# Fitting a minibinder to a proline-rich loop

A loop rich in proline is an awkward thing to grip. Proline has no backbone NH to donate a hydrogen bond, so such a loop offers mostly small hydrocarbon rings and carbonyl oxygens. The target here, a carboxypeptidase regulatory-like domain-containing protein from Pirellulales, presents one of these loops alongside a few strand residues and several arginines. A binder has to suit both the nonpolar surface and the charges around it.

Target sequence: MNQRYSHARARLLTAYLSLLALVGCGGPYDATVSGTVKFNGSPVPRGTISFKPQSAGADAFGQINADGAYLLRTGREEGLNSGSYTVSVAANETPPPNPKGGPPPMGKSLTPDWYRDPATSGLTFTVAPGDNTIDIDLNATPPPGWKPPPARRR

Starting design, a 67-residue helical minibinder: SPSPMTREEFEQFMKENPPVRAWYERELRKRRARIGKRKALRQIGRWLAEAYPDFGPRMKAYLEEQA

Here is the predicted structure of the unmutated complex.
């Protein structure tokens, strides 16, 4: 047995990396973000995470799966521009049916309400060029001076 | 106006929220027969935006693209 098998594996890995680099260079955004969302150490099992740029640009969004994992997209394209972002999380239980036949009301919030609004979330992250893993750990400690928003009518 | 949801995001939301999906499909069927697909999607989009301030406007924008 000689090292020719490792050359075949190395060529395959090299071709794979070259293809990924070419594909990555073709996208409109210079960064990716994935990660997890937890609340008090438990995965948030559904919802939406939003990255709002502190500078100019479009918001990026991710759907949170049952394991608490997310991957950001800007519009139809995976990724976002590098830079500083304010993050928000909106996660609700599945709503009940509306007995009056209108749209179902929002389900119970799975996370504290201050995280729903970038102005109150207190979540700031820097996205570097390239691939980023950003794990979001939420807790029940409200930001200083936070008050619940006025009750919403449904 | 906000960026539309992708088709994948809209479909995942509906999969995860069966009562909203049932309401949406029922309203679309009912209104499309009366006023046509374009107007039905626009009306439903306005109701979603009002009912779900956090993500409803993106759903509305998506539905407007489908109209």

Every structure and binding change here reflects a model's prediction of the interface, not a measurement. Each variant is made from the best design so far and compared with it.

## 1. R58K

Binder Arg58, in helix 4, lies against Phe61 on a strand of the target. Swapping it for lysine is expected to hurt binding, so the starting design stays.

The variant cannot be placed on the target with confidence. Both side chains are positive, which suggests that charge alone is not enough. Arginine's flat guanidinium group may suit an aromatic ring better than lysine's compact amine does.

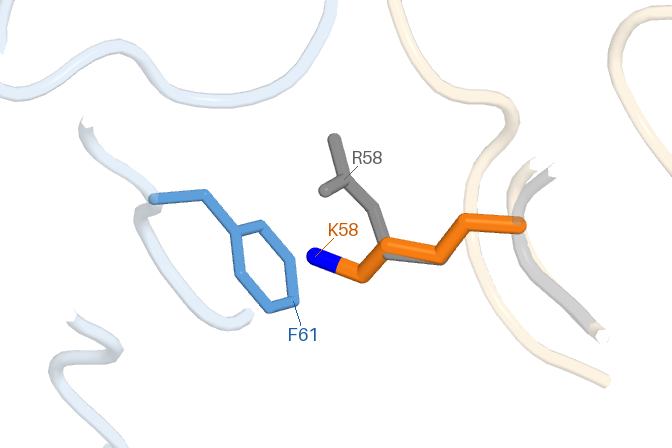
R58K overlaid on the earlier design's pose near target Phe61, with the old side chain gray, the new one orange and the target blue. Here and below, any dashes link polar atoms that lie close in one sampled model; the description keeps to bonds found in a majority of the models.

## 2. F13Y+P19L

Binder Phe13, in helix 1, has no steady contact with the target, while Pro19, in helix 2, rests on target Thr94, Pro96 and Pro97. Together these swaps are expected to help greatly, and the variant becomes the best design so far.

Leu19 sits against target Pro96 and Pro97, and Tyr13 just grazes Pro95. Elsewhere, binder Asn17 gains a hydrogen bond to target Thr94, and binder Trp23 loses one to the backbone of target Gly101. Leucine may fit the proline rings better, but neither swap is tested alone, so the credit belongs to the pair.

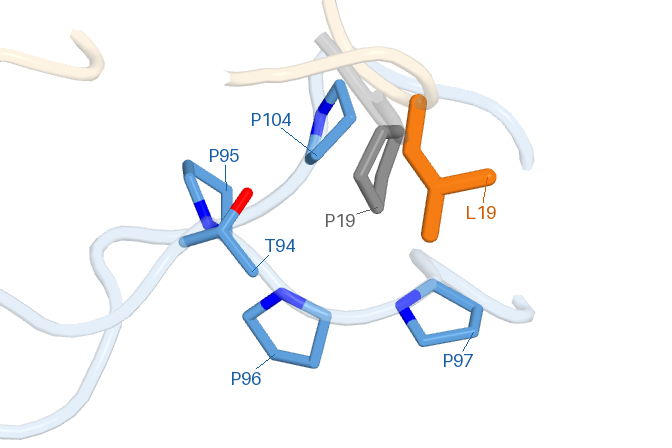
P19L beside target Thr94, Pro95, Pro96, Pro97 and Pro104.

## 3. Y52F

From a binder loop, Tyr52 touches target Pro104 and Met106 and donates a hydrogen bond to the Pro104 backbone. Phenylalanine here is expected to hurt badly, and tyrosine is kept.

No reliable bound arrangement emerges. Because the swap removes only the hydroxyl, the lost hydrogen bond is the likely cause. A proline's carbonyl is a good acceptor, and bonding to it may fix the loop's position against the binder.

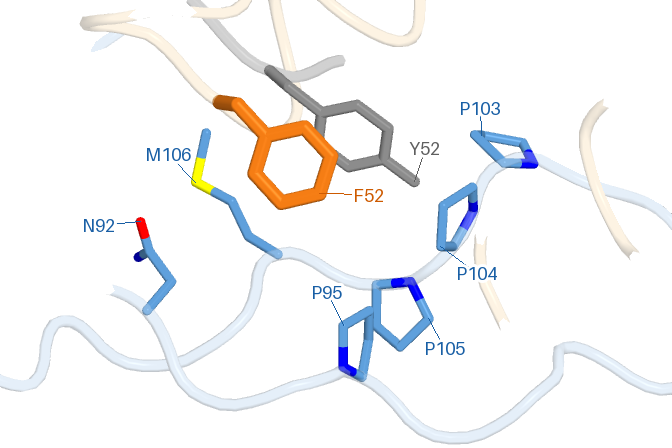
Y52F with target Asn92, Pro95 and the stretch from Pro103 to Met106.

## 4. T6V

Thr6, in the binder's opening loop, leans on target Gly75 and Arg76. Valine is expected to leave binding about the same, and the swap is not carried forward.

Val6 touches the same residues. Valine resembles threonine with a methyl in place of the hydroxyl, so this contact probably depends more on shape than on polarity.

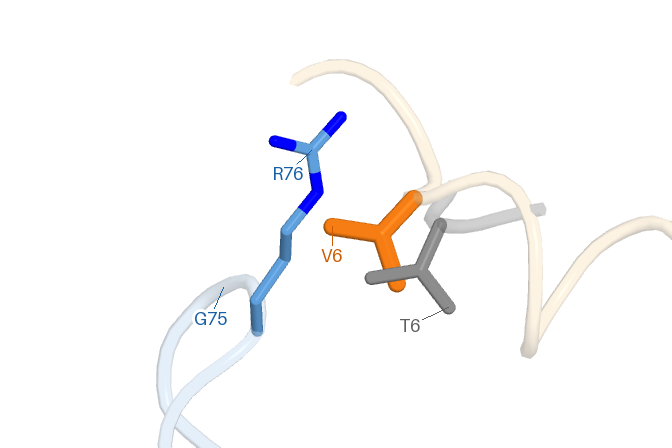
T6V next to target Gly75 and Arg76.

## 5. Q43E+A67Q

Neither binder Gln43, in helix 3, nor Ala67, at the end of the chain, touches the target steadily. The double swap is expected to hurt, so both original residues remain.

The new side chains make no steady contact either, although binder Trp47 now settles against target Pro103. The contacts do not explain the loss, and neither swap can be singled out.

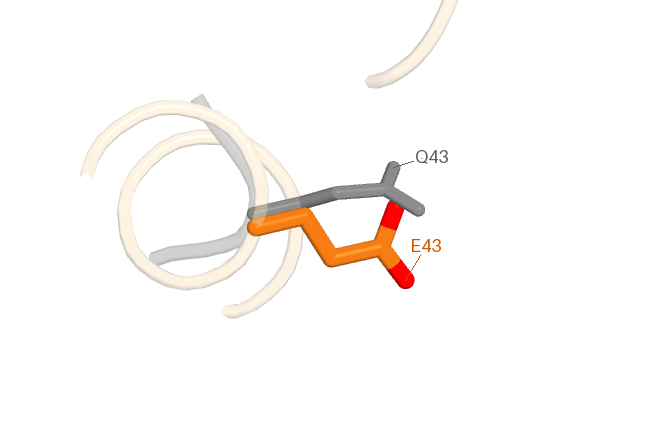
Q43E on the binder, with no target residue near enough to be drawn.

## 6. E16S

Binder Glu16, in helix 1, only brushes target Arg46 and Thr94 in the best design so far. Shortening it to serine is expected to hurt severely. Glutamate stays.

The prediction no longer settles on a trustworthy complex, a larger effect than such light contacts explain. Glutamate might offer a longer-range attraction to target Arg46, or it might support the helix better than serine does.

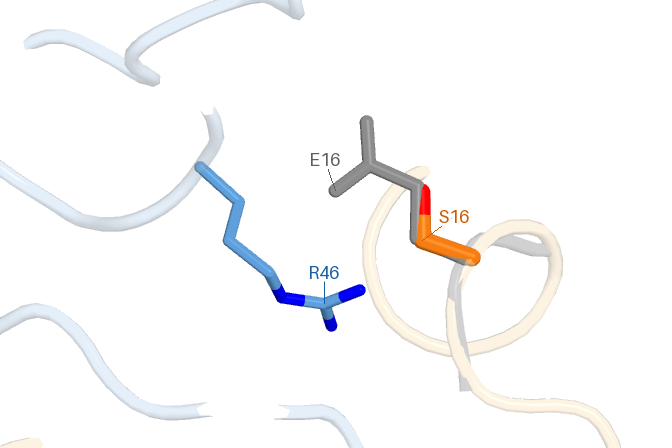
E16S superimposed on the earlier design's pose near target Arg46.

## 7. D54Q

Asp54, in the binder loop before helix 4, contacts target Ala90 and forms a salt bridge with Arg116. The change to glutamine is expected to hurt a great deal and is set aside.

Where this variant would sit is uncertain. Glutamine is neutral and one carbon longer, so it cannot make the salt bridge and may also fit less well beside target Ala90.

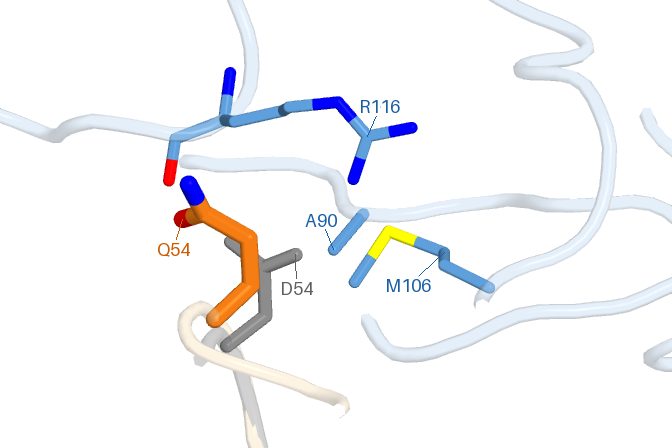
D54Q among target Ala90, Met106 and Arg116.

## 8. W47E

Binder Trp47, in helix 3, makes only glancing contact with target Pro103. Replacing it with glutamate is expected to help, and Glu47 joins the best design so far.

In this model, Glu47 rests against Pro103. The gain may come less from that contact than from replacing a bulky, little-used aromatic ring with a soluble side chain whose negative charge suits an arginine-bearing site.

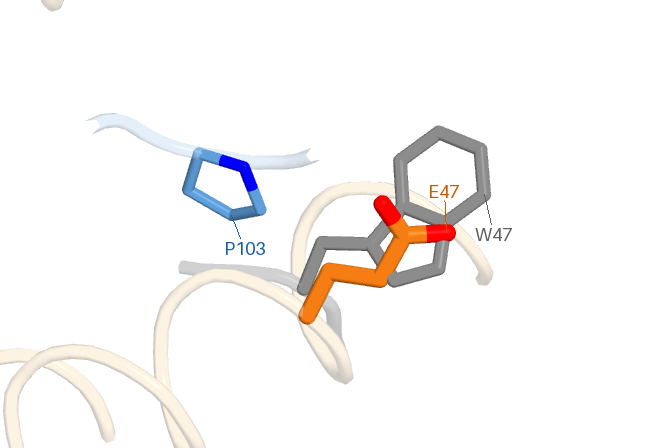
W47E beside target Pro103.

## 9. P53S+D54E

Binder Pro53 skims target Met106, and its neighbor Asp54 lies against Ala90 and Arg116, pairing with the arginine's charge. Changing both is expected to hurt, so neither swap is kept.

Ser53 still skims Met106, and Glu54 retains both the packing and the salt bridge, so the contacts give no clear reason. Losing proline may loosen the binder loop, or the longer acid may strain the fit. An intact salt bridge does not guarantee an equally good design.

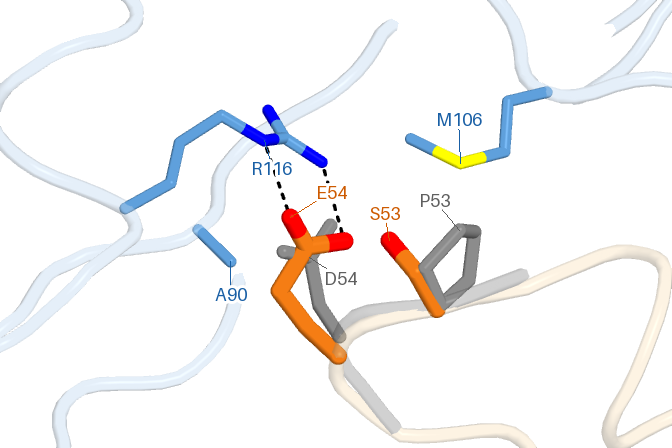
P53S+D54E with target Ala90, Met106 and Arg116.

## 10. N17M

Asn17, between the binder's first two helices, hydrogen-bonds to target Arg46 and Thr94 and touches Pro95. With methionine, little change in binding is expected, and asparagine stays.

Met17 keeps the Pro95 contact but gives up the hydrogen bonds. Meanwhile, binder Tyr13 gains a hydrogen bond to target Thr48 and a contact with Gln63, binder Glu65 forms a salt bridge with target Arg76, and binder Thr6 leaves target Gly75. These gains and losses may roughly cancel.

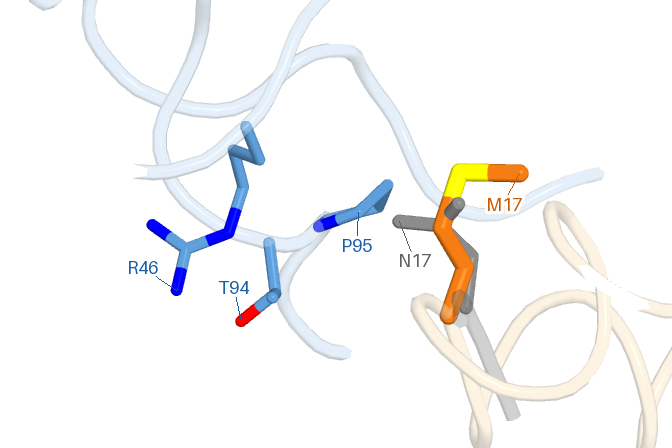
N17M near target Arg46, Thr94 and Pro95.

## 11. D54H+R58L

Binder Asp54 engages target Ala90 and Arg116, while binder Arg58 meets target Phe61. This pair of swaps is expected to hurt, leaving the best design so far unchanged.

His54 touches Ala90 but makes no salt bridge, and Leu58 trades Phe61 for a faint contact with target Arg73. Binder Pro4 gains a backbone hydrogen bond to Arg73, binder Glu9 reaches target Gln63 and Arg73, and binder Thr6 loses target Gly75. The new contacts apparently fail to repay the lost ones, though each swap's share is unknown. Unlike D54Q, this variant still has a defined position, so the salt bridge is not strictly required for one.

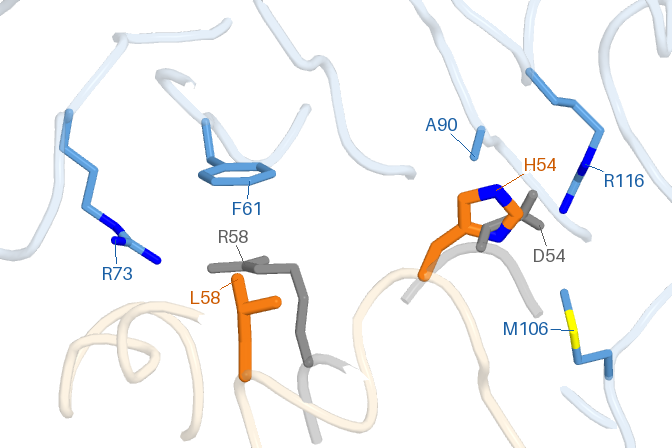
D54H+R58L with target Phe61, Arg73, Ala90, Met106 and Arg116.

## 12. L19S

Binder Leu19 covers target Pro96 and Pro97. Serine in its place is expected to hurt, so leucine is retained.

Ser19 hydrogen-bonds to the backbone of target Pro95 and touches Pro97 and Pro104, but the Pro96 contact disappears, as does the bond from binder Asn17 to target Thr94. Nonpolar coverage seems to be worth more here than a new hydrogen bond, which has to compete with water.

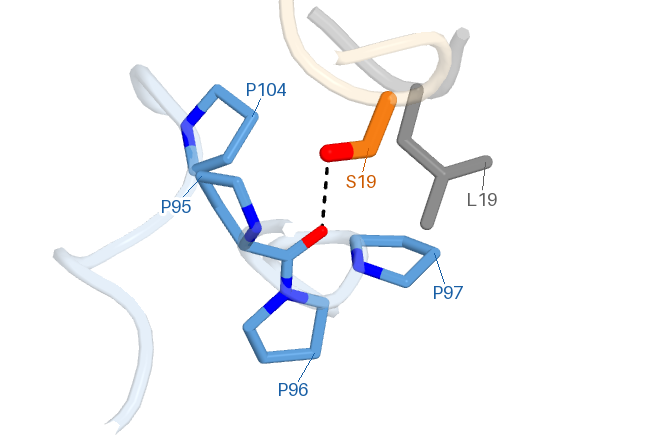
L19S alongside target Pro95, Pro96, Pro97 and Pro104.

## 13. S3Q

Near the binder's N-terminus, Ser3 lightly touches target Phe61. Glutamine is expected to help, making this variant the best design so far.

Gln3 lies against target Ala58 and Asp59 and hydrogen-bonds to the Asp59 backbone. Its greater reach probably gives the binder's opening loop a foothold outside the proline-rich stretch.

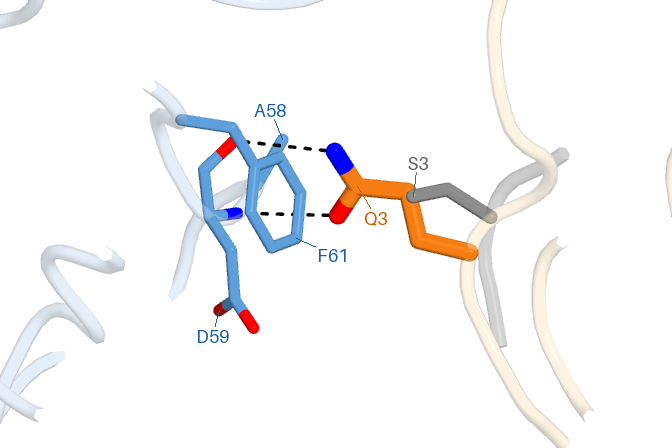
S3Q near target Ala58, Asp59 and Phe61.

## 14. E16L+V20G

Binder Glu16 now makes a backbone hydrogen bond to target Arg46, and Val20, in helix 2, nestles against target Pro95 and Pro104. The combined swaps are expected to hurt sharply, and both are dropped.

The model finds no convincing placement. Glycine removes the side chain that touched both prolines and tends to destabilize helices, while leucine removes a negative charge, as E16S did. Either swap, or both, could be responsible.

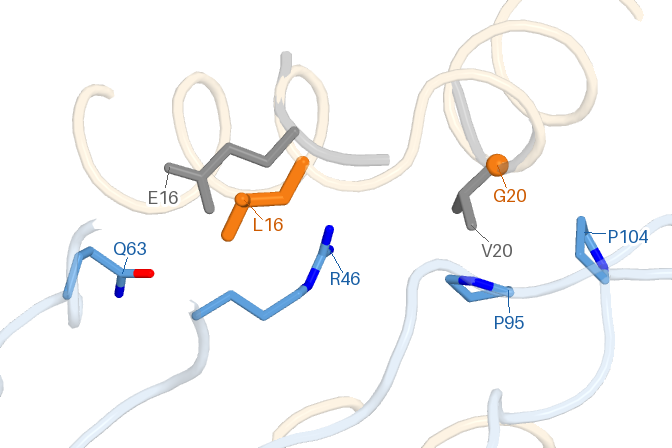
E16L+V20G laid onto the earlier design's pose, with target Arg46, Gln63, Pro95 and Pro104.

## 15. W23I

Binder Trp23, in helix 2, spreads across target Gly102, Pro103 and Pro104 and hydrogen-bonds to the Gly102 backbone. Isoleucine is expected to hurt greatly here, so tryptophan remains.

The bound geometry becomes uncertain. Isoleucine is hydrophobic too, but it lacks both the broad aromatic face that suits proline rings and the NH that can bond to a carbonyl. The position probably relies on one or both.

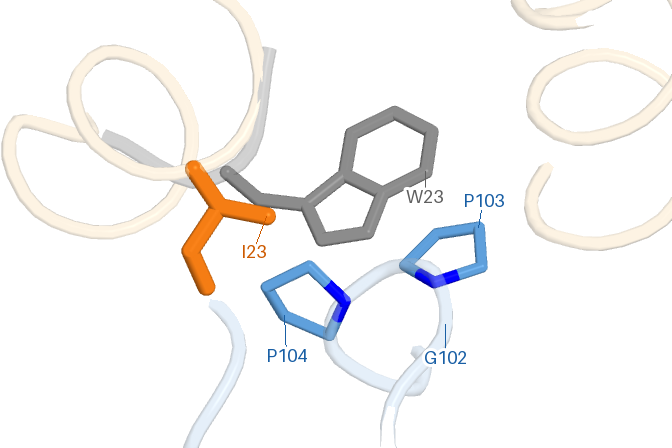
W23I overlaid on the earlier design's pose beside target Gly102, Pro103 and Pro104.

## 16. E47D

In the best design so far, binder Glu47 only grazes target Pro103. Aspartate is expected to neither help nor hurt appreciably, and glutamate is kept.

Asp47 makes the same faint contact. Since the two acids fare alike, the earlier gain over tryptophan more likely reflects charge or reduced bulk than a precise fit.

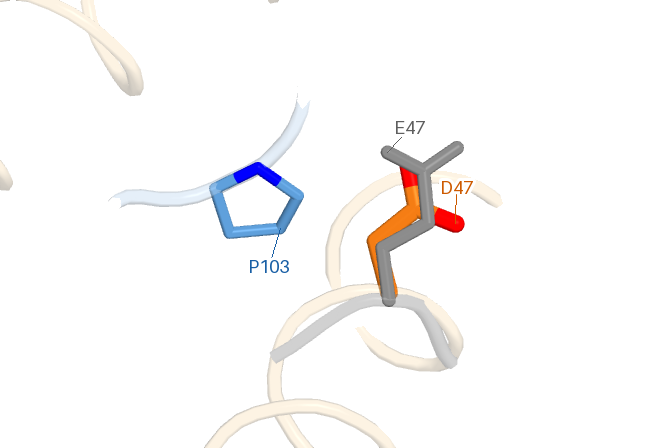
E47D next to target Pro103.

## The resulting design

The best design overall is variant 13, which carries S3Q+F13Y+P19L+W47E. It is predicted to bind far better than the start, and its modelled interface is confident.

Final sequence: SPQPMTREEFEQYMKENPLVRAWYERELRKRRARIGKRKALRQIGRELAEAYPDFGPRMKAYLEEQA

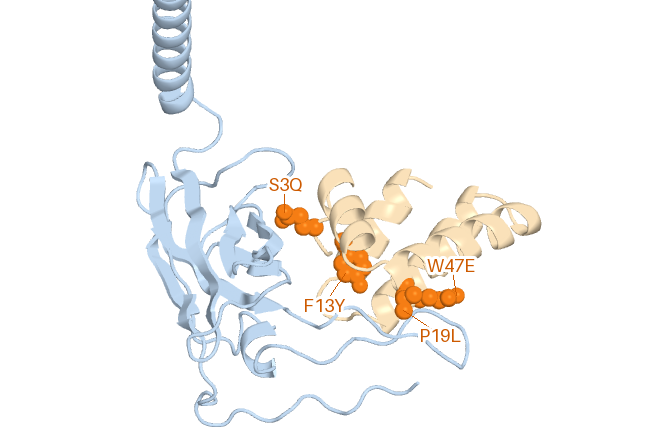
The whole final complex, with the target pale blue, the binder pale orange and the side chains that differ from the start shown as orange spheres.

## What this target wants from a binder

The predictions favor covering the target's proline-rich loop with nonpolar surface while donating hydrogen bonds to its backbone. Binder Trp23 and Tyr52 do both, bonding to target Gly102 and Pro104 respectively. Binder Leu19, Val20 and Ala51 add aliphatic contacts with the prolines, although Leu19 arrives together with Tyr13, Val20 is changed only in a pair, and Ala51 is untested.

Around that core, the predictions favor aspartate at binder position 54 facing target Arg116, arginine at 58 against target Phe61, glutamate at 16 near target Arg46, and glutamine at 3 reaching target Asp59. Binder Glu50 adds an untested backbone hydrogen bond to target Arg152. There is more freedom at binder position 6 (threonine or valine), 17 (asparagine or methionine) and 47 (either acid).

The predictions argue against removing the aromatic hydrogen-bond donors at binder positions 23 and 52, placing serine at 16 or 19, neutralizing 54, or leaving a bulky tryptophan at 47. They also call for care with swaps that look conservative, since both R58K and Y52F are expected to weaken binding.